Side-chain swaps in a nanobody against a Rhododendron SKP1 protein

The SKP1 component POZ domain-containing protein of Rhododendron griersonianum poses a mixed chemical problem: at one largely helical site, a binder meets aliphatic and aromatic side chains, charged residues and exposed backbone. Here a 116-residue nanobody is altered in steps, each applied to the best design so far, the incumbent. All structures and binding effects are computed, and only experiment could confirm them.

Target sequence: MSSSSSSSSPKEKIILRSSDGETFEVDEAVAIQSGVIRQRIENDCADGVFPLANVTSGVLSKVIEYCEEHAKSAAPDSDDRAAVDQLKNFDAQFVKVDQSILFDLILV

Starting nanobody: QVQLQESGGGLVQAGGSLRLSCVASGRISDHILMVWFRQAPGKERKFVAAILRESPMYAESVKGRFTISRDNAKNTVHLQMNSLKPEDTAVYYCHSFDFYYLENYWGKGTQVTVSS

Numbering is sequential along each chain, without an antibody scheme, and residues belong to the binder unless labelled as the target's.

Step 1 combines H31L, Y100F and N104Q. H31 in CDR1 hydrogen-bonds to target Y66; in CDR3, Y100 bonds to target S34, G35, V36 and R38, and N104 to the target's V108 backbone. Relative to the incumbent, the swaps greatly weaken the predicted association. No reliable pose emerges, so the cause stays unresolved.

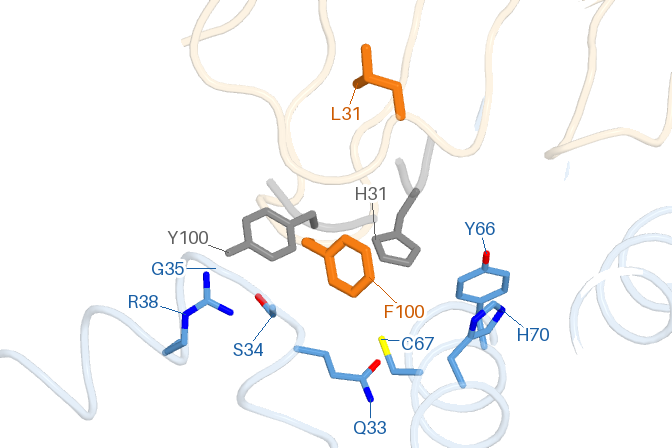
Y100F and H31L near target S34, R38 and Y66, with old side chains gray, new ones orange and target residues blue. In every panel, a dashed line is a polar contact in that particular model; the text goes by what most predictions agree on, which may be fewer bonds.

Step 2 makes E54D and S55Y in CDR2, where E54 forms a salt bridge with target K88 and S55 rests against target D91 and A92. Carrying both, the nanobody is predicted to be a weaker binder. Its placement is uncertain, but a shortened acid or a crowding ring could be responsible.

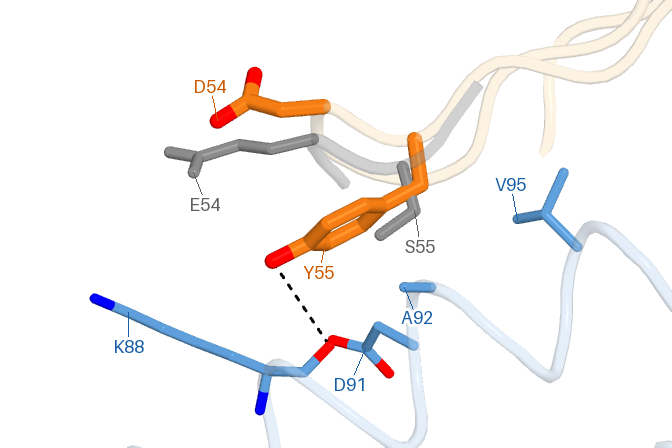
S55Y and E54D beside target K88, D91 and A92.

Step 3 pairs H31E with F99Y. H31 lies against target Y66, and F99 in CDR3 among target V63, Y66 and F94. The variant should bind less tightly. Without a dependable structure, added polarity near this nonpolar patch is only a possible cause.

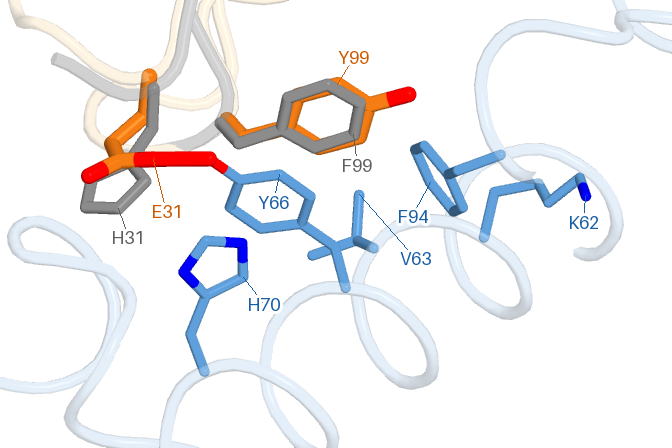
F99Y and H31E with target V63, Y66 and F94.

Step 4 replaces the same two neighbours of target Y66 through H31R and F99V. The modelled interaction is greatly weakened. The geometry is unsettled; valine may underfill the ring's space, or arginine may fit poorly.

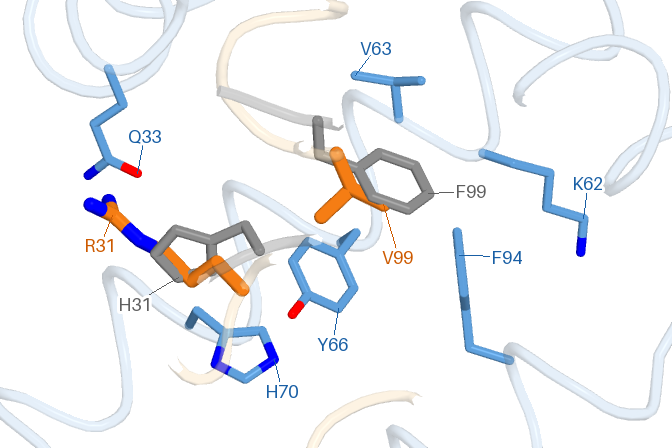
F99V and H31R near target K62, Y66 and F94.

Step 5 makes L102K in CDR3, where leucine nestles against target V36, I37 and V63. Predicted affinity goes down sharply. No pose is convincing, but burying a charge among aliphatic side chains is probably costly.

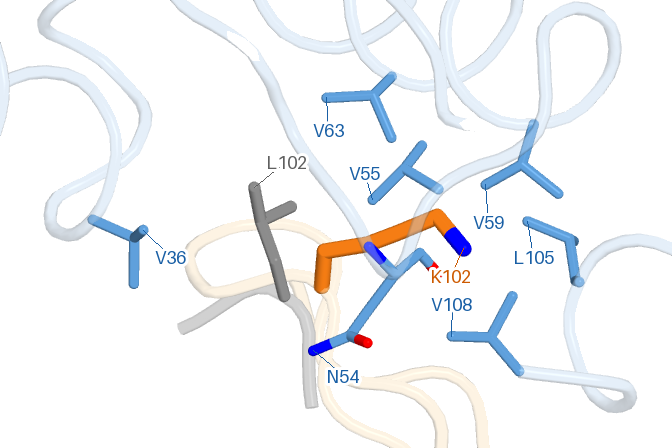
L102K laid onto the earlier design's pose, near target V36, V59 and V63.

Step 6 tries R53K in CDR2. Arginine touches target H70 and forms a salt bridge with target D91. The swap leaves the predicted association essentially unaltered, and the starting design remains the incumbent. Lysine only grazes target Y66, H70 and D91, suggesting that the bridge contributes little net benefit.

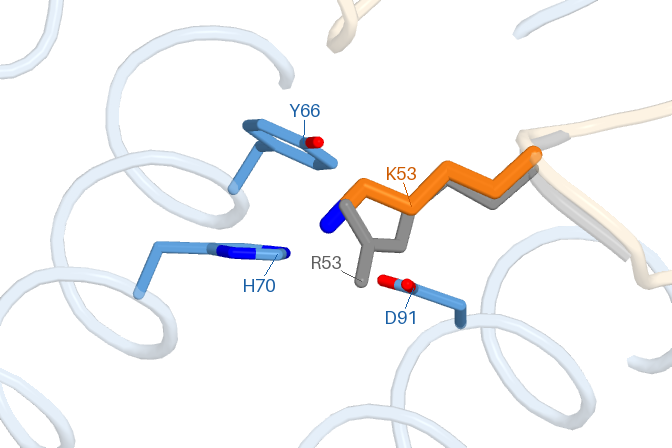
R53K beside target Y66, H70 and D91.

Step 7 makes M57D in CDR2, where methionine lies against target V95 and K96. The nanobody is predicted to be a stronger binder and becomes the incumbent. Aspartate keeps both contacts, while N104 loses its packing against target I106. Attraction to the target lysine may explain the gain, although no salt bridge appears.

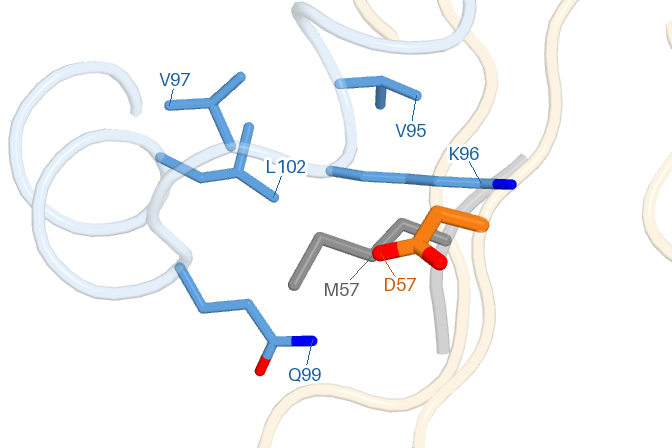
M57D next to target V95 and K96.

Step 8 combines Y101M and N104Y in CDR3. Y101 merely brushes target V36, as N104 now does target L105, I106 and V108. The variant should bind more tightly, and both swaps are carried forward. M101 stays peripheral, while Y104 settles against target L105 and Y100 shifts from target G35 toward target Y66 and C67. Added nonpolar contact may help, but neither swap is isolated.

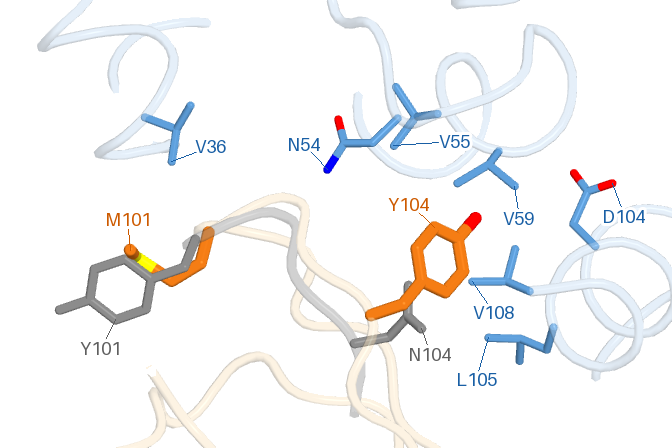
N104Y and Y101M with target V36, L105 and V108.

Step 9 makes L52D and S55A in CDR2. L52 meets target Y66, F94 and V95, and S55 meets target D91 and A92. The computed interaction is greatly weakened. D52 retains only target V95, and A55 only target A92. A carboxylate plausibly suits this hydrophobic patch poorly, though alanine may contribute.

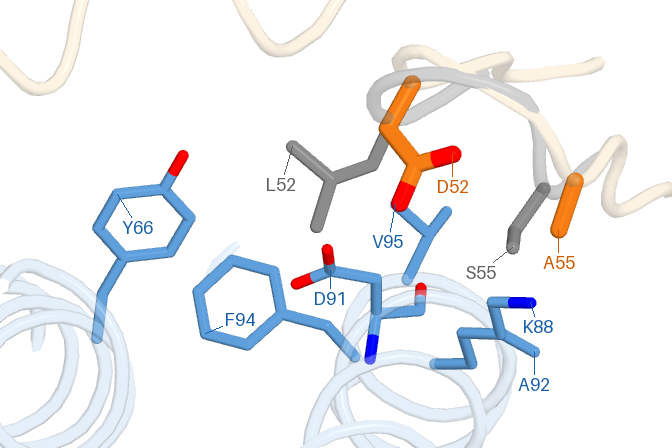
L52D and S55A near target A92, F94 and V95.

Step 10 pairs L33V with S55T. L33 in CDR1 skims target V95 and L105, while S55 adjoins target D91 and A92. Expected affinity goes down. Threonine keeps serine's partners, but valine has no persistent contact, so either lost reach or awkward branching could matter.

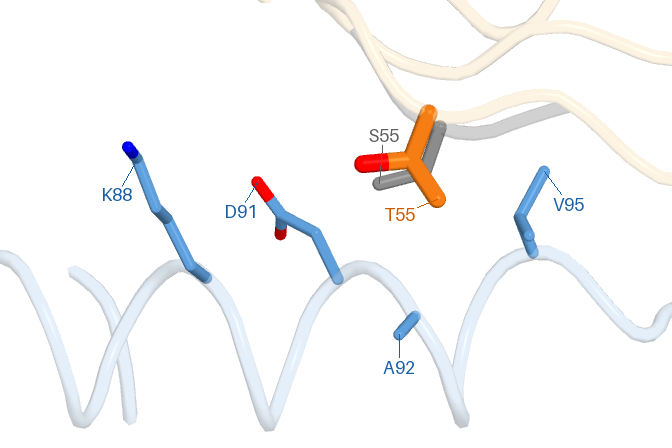
S55T beside target D91 and A92.

Step 11 makes S55G alone, removing the side chain beside target D91 and A92. The predicted association hardly changes, and the incumbent stays. Glycine only brushes target A92 and V95, while framework R45 gains contact with target I106. The serine hydroxyl seems dispensable.

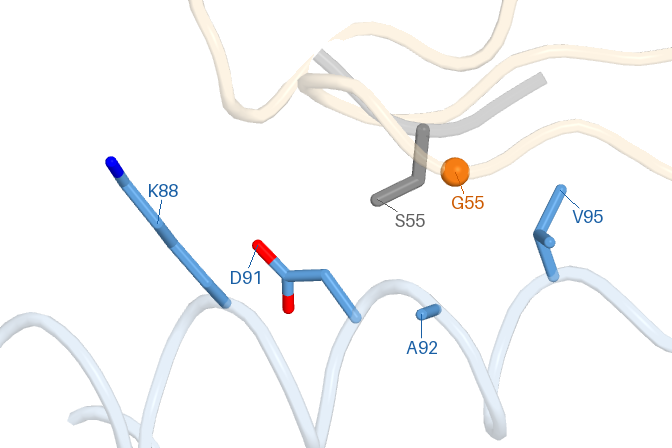
S55G with target D91, A92 and V95.

Step 12 combines D30E, L52P and Y104T. D30 in CDR1 grazes target Y66, L52 covers target Y66, F94 and V95, and Y104 meets target L105. The nanobody is predicted to be a far weaker binder. No trustworthy pose results; proline might distort CDR2, but the three effects cannot be separated.

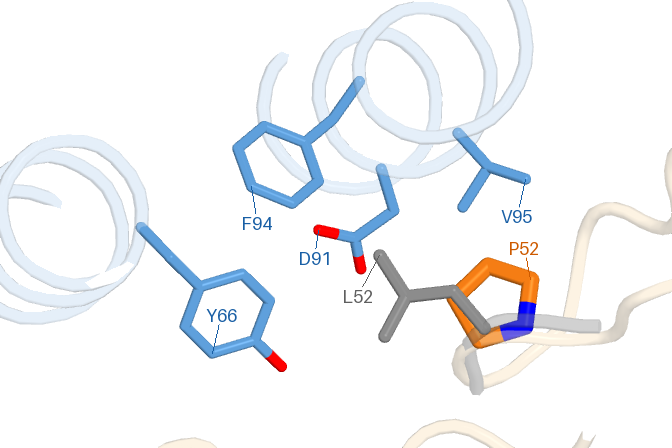
L52P near target Y66, F94 and V95.

Step 13 makes Y100F and Y104E. Y100 hydrogen-bonds to target Q33 and S34 and contacts target Y66 and C67; Y104 leans on target L105. The variant should bind less tightly. F100 keeps the packing but loses the bond to target Q33, and E104 makes only glancing contacts. Either loss could explain the decline.

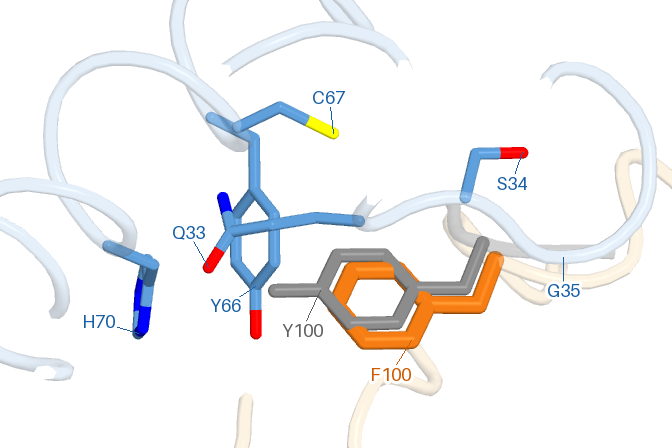
Y100F among target Q33, S34, Y66 and C67.

Step 14 combines F99W, Y100L and Y104N. F99 sits against target V63, Y66 and F94, Y100 against target Q33, S34, Y66 and C67, and Y104 against target L105. The modelled interaction is greatly strengthened, and all three swaps enter the incumbent. W99 keeps phenylalanine's partners and adds target K62 and L105. L100 retains a backbone hydrogen bond to target S34 and touches target Y66 and H70. The restored N104 bonds to the backbone of target L105, I106 and V108. Fuller packing and backbone pairing probably help, though no swap can claim the gain alone.

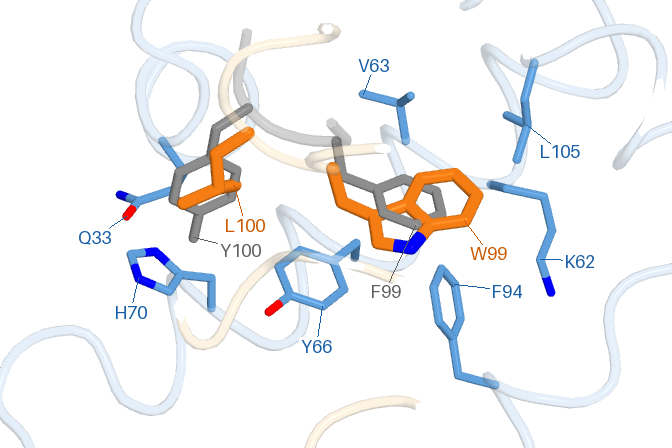
Y100L and F99W with target K62, Y66, H70, F94 and L105.

Step 15 makes W99F and N104A, replacing the indole that spans target K62 to L105 and the amide that bonds to target backbone. Predicted affinity falls steeply. F99 no longer reaches target K62 or L105, and A104 touches target V108 without hydrogen bonding. At least one of the replaced side chains therefore appears important.

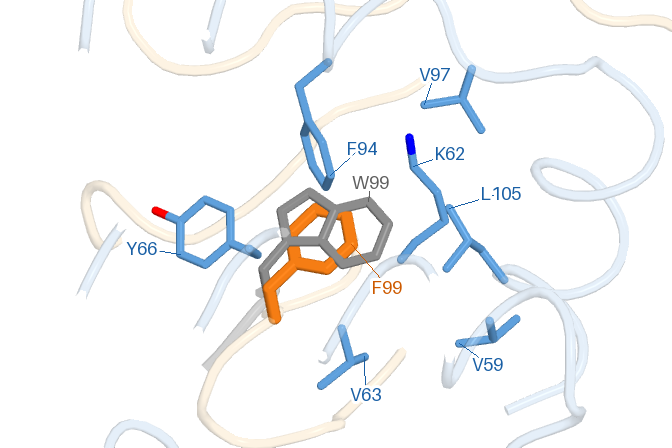
W99F near target K62, V63, F94 and L105.

Step 16 combines H31I, L52R and L102W. H31 bonds to target Y66, L52 contacts target D91, F94 and V95, and binder L102 contacts target V36 and V63. The swaps greatly weaken the computed association. The pose is indeterminate, leaving a lost hydrogen bond, buried charge and excess bulk as candidate causes.

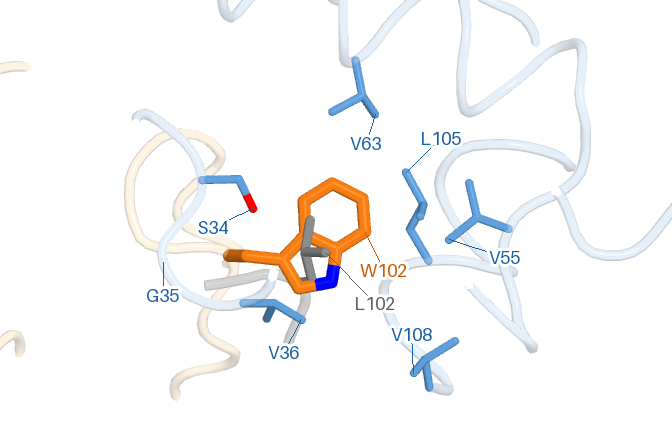
L102W among target V36, V55 and V63.

Step 17 tries H95Y at the base of CDR3, where histidine scarcely reaches target L105 and I106. The nanobody is expected to bind no differently, and the swap is not kept. Tyrosine contacts both and bonds to the target's L105 backbone, but framework F37 and R45 lose their hold on target F103, and F37 on target L102, perhaps cancelling the benefit.

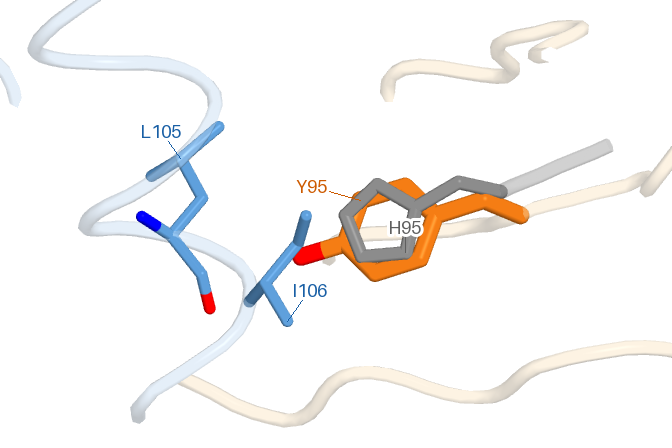
H95Y beside target L105 and I106.

Step 18 makes L33I, where leucine lightly touches target V95, V97, L102 and L105. The variant should bind about as well as the incumbent, which stays. Isoleucine skims only target V95 and V97, and this marginal position seems to tolerate an equally sized side chain.

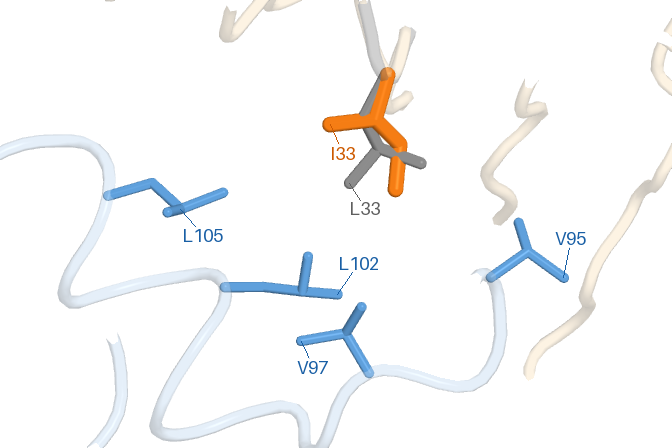
L33I with target V95, V97, L102 and L105.

Step 19 combines D57M, W99F and N104D. D57 adjoins target V95 and K96, W99 covers the patch around target V63 and F94, and N104 bonds to target backbone. The predicted interaction is greatly weakened. No clear pose supports an explanation, but two adopted swaps are reversed, and aspartate cannot donate hydrogen bonds as asparagine does.

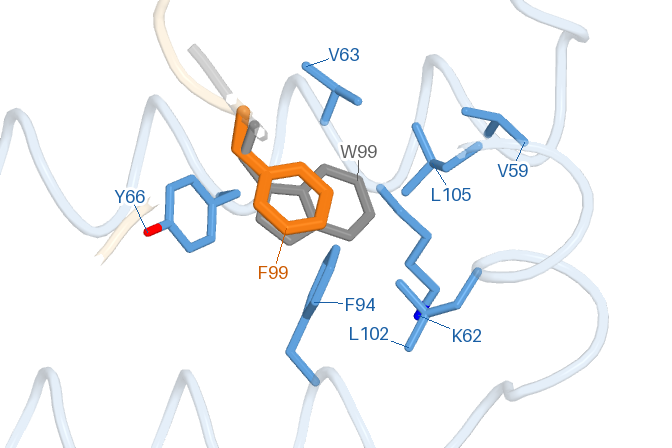
W99F among target V63, Y66, F94 and L105.

The best design is the incumbent from step 14. It differs from the start by M57D, F99W, Y100L and Y101M and is predicted to bind far better, with a confidently modelled interface.

Final nanobody: QVQLQESGGGLVQAGGSLRLSCVASGRISDHILMVWFRQAPGKERKFVAAILRESPDYAESVKGRFTISRDNAKNTVHLQMNSLKPEDTAVYYCHSFDWLMLENYWGKGTQVTVSS

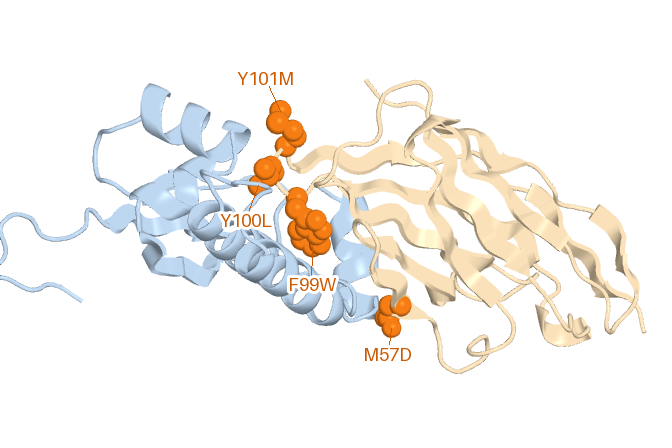
The final complex, with the target pale blue, the binder pale orange and side chains that differ from the start as orange spheres.

The predictions favor a hydrophobic centre: a large aromatic at position 99 against target V63, Y66, F94 and L105, leucine at 102 against target V36 and V63, and leucine at 52 against target F94 and V95. The unvaried F37, F47, F97 and W106 extend this surface over the target's C-terminal stretch. Around it, the favored design places aspartate at 57 near target K96, histidine at 31 and leucine at 100 on target Y66, and asparagine at 104 on target backbone, although the choices at 99, 100 and 104 are supported only in combination.

Lysine is tolerated at 53, glycine at 55, isoleucine at 33 and tyrosine at 95. The clearest thing to avoid is lysine at binder position 102. Combined swaps also argue against charge or proline at 52, a small side chain at 99, acids at 104, added bulk at 55 and replacing H31.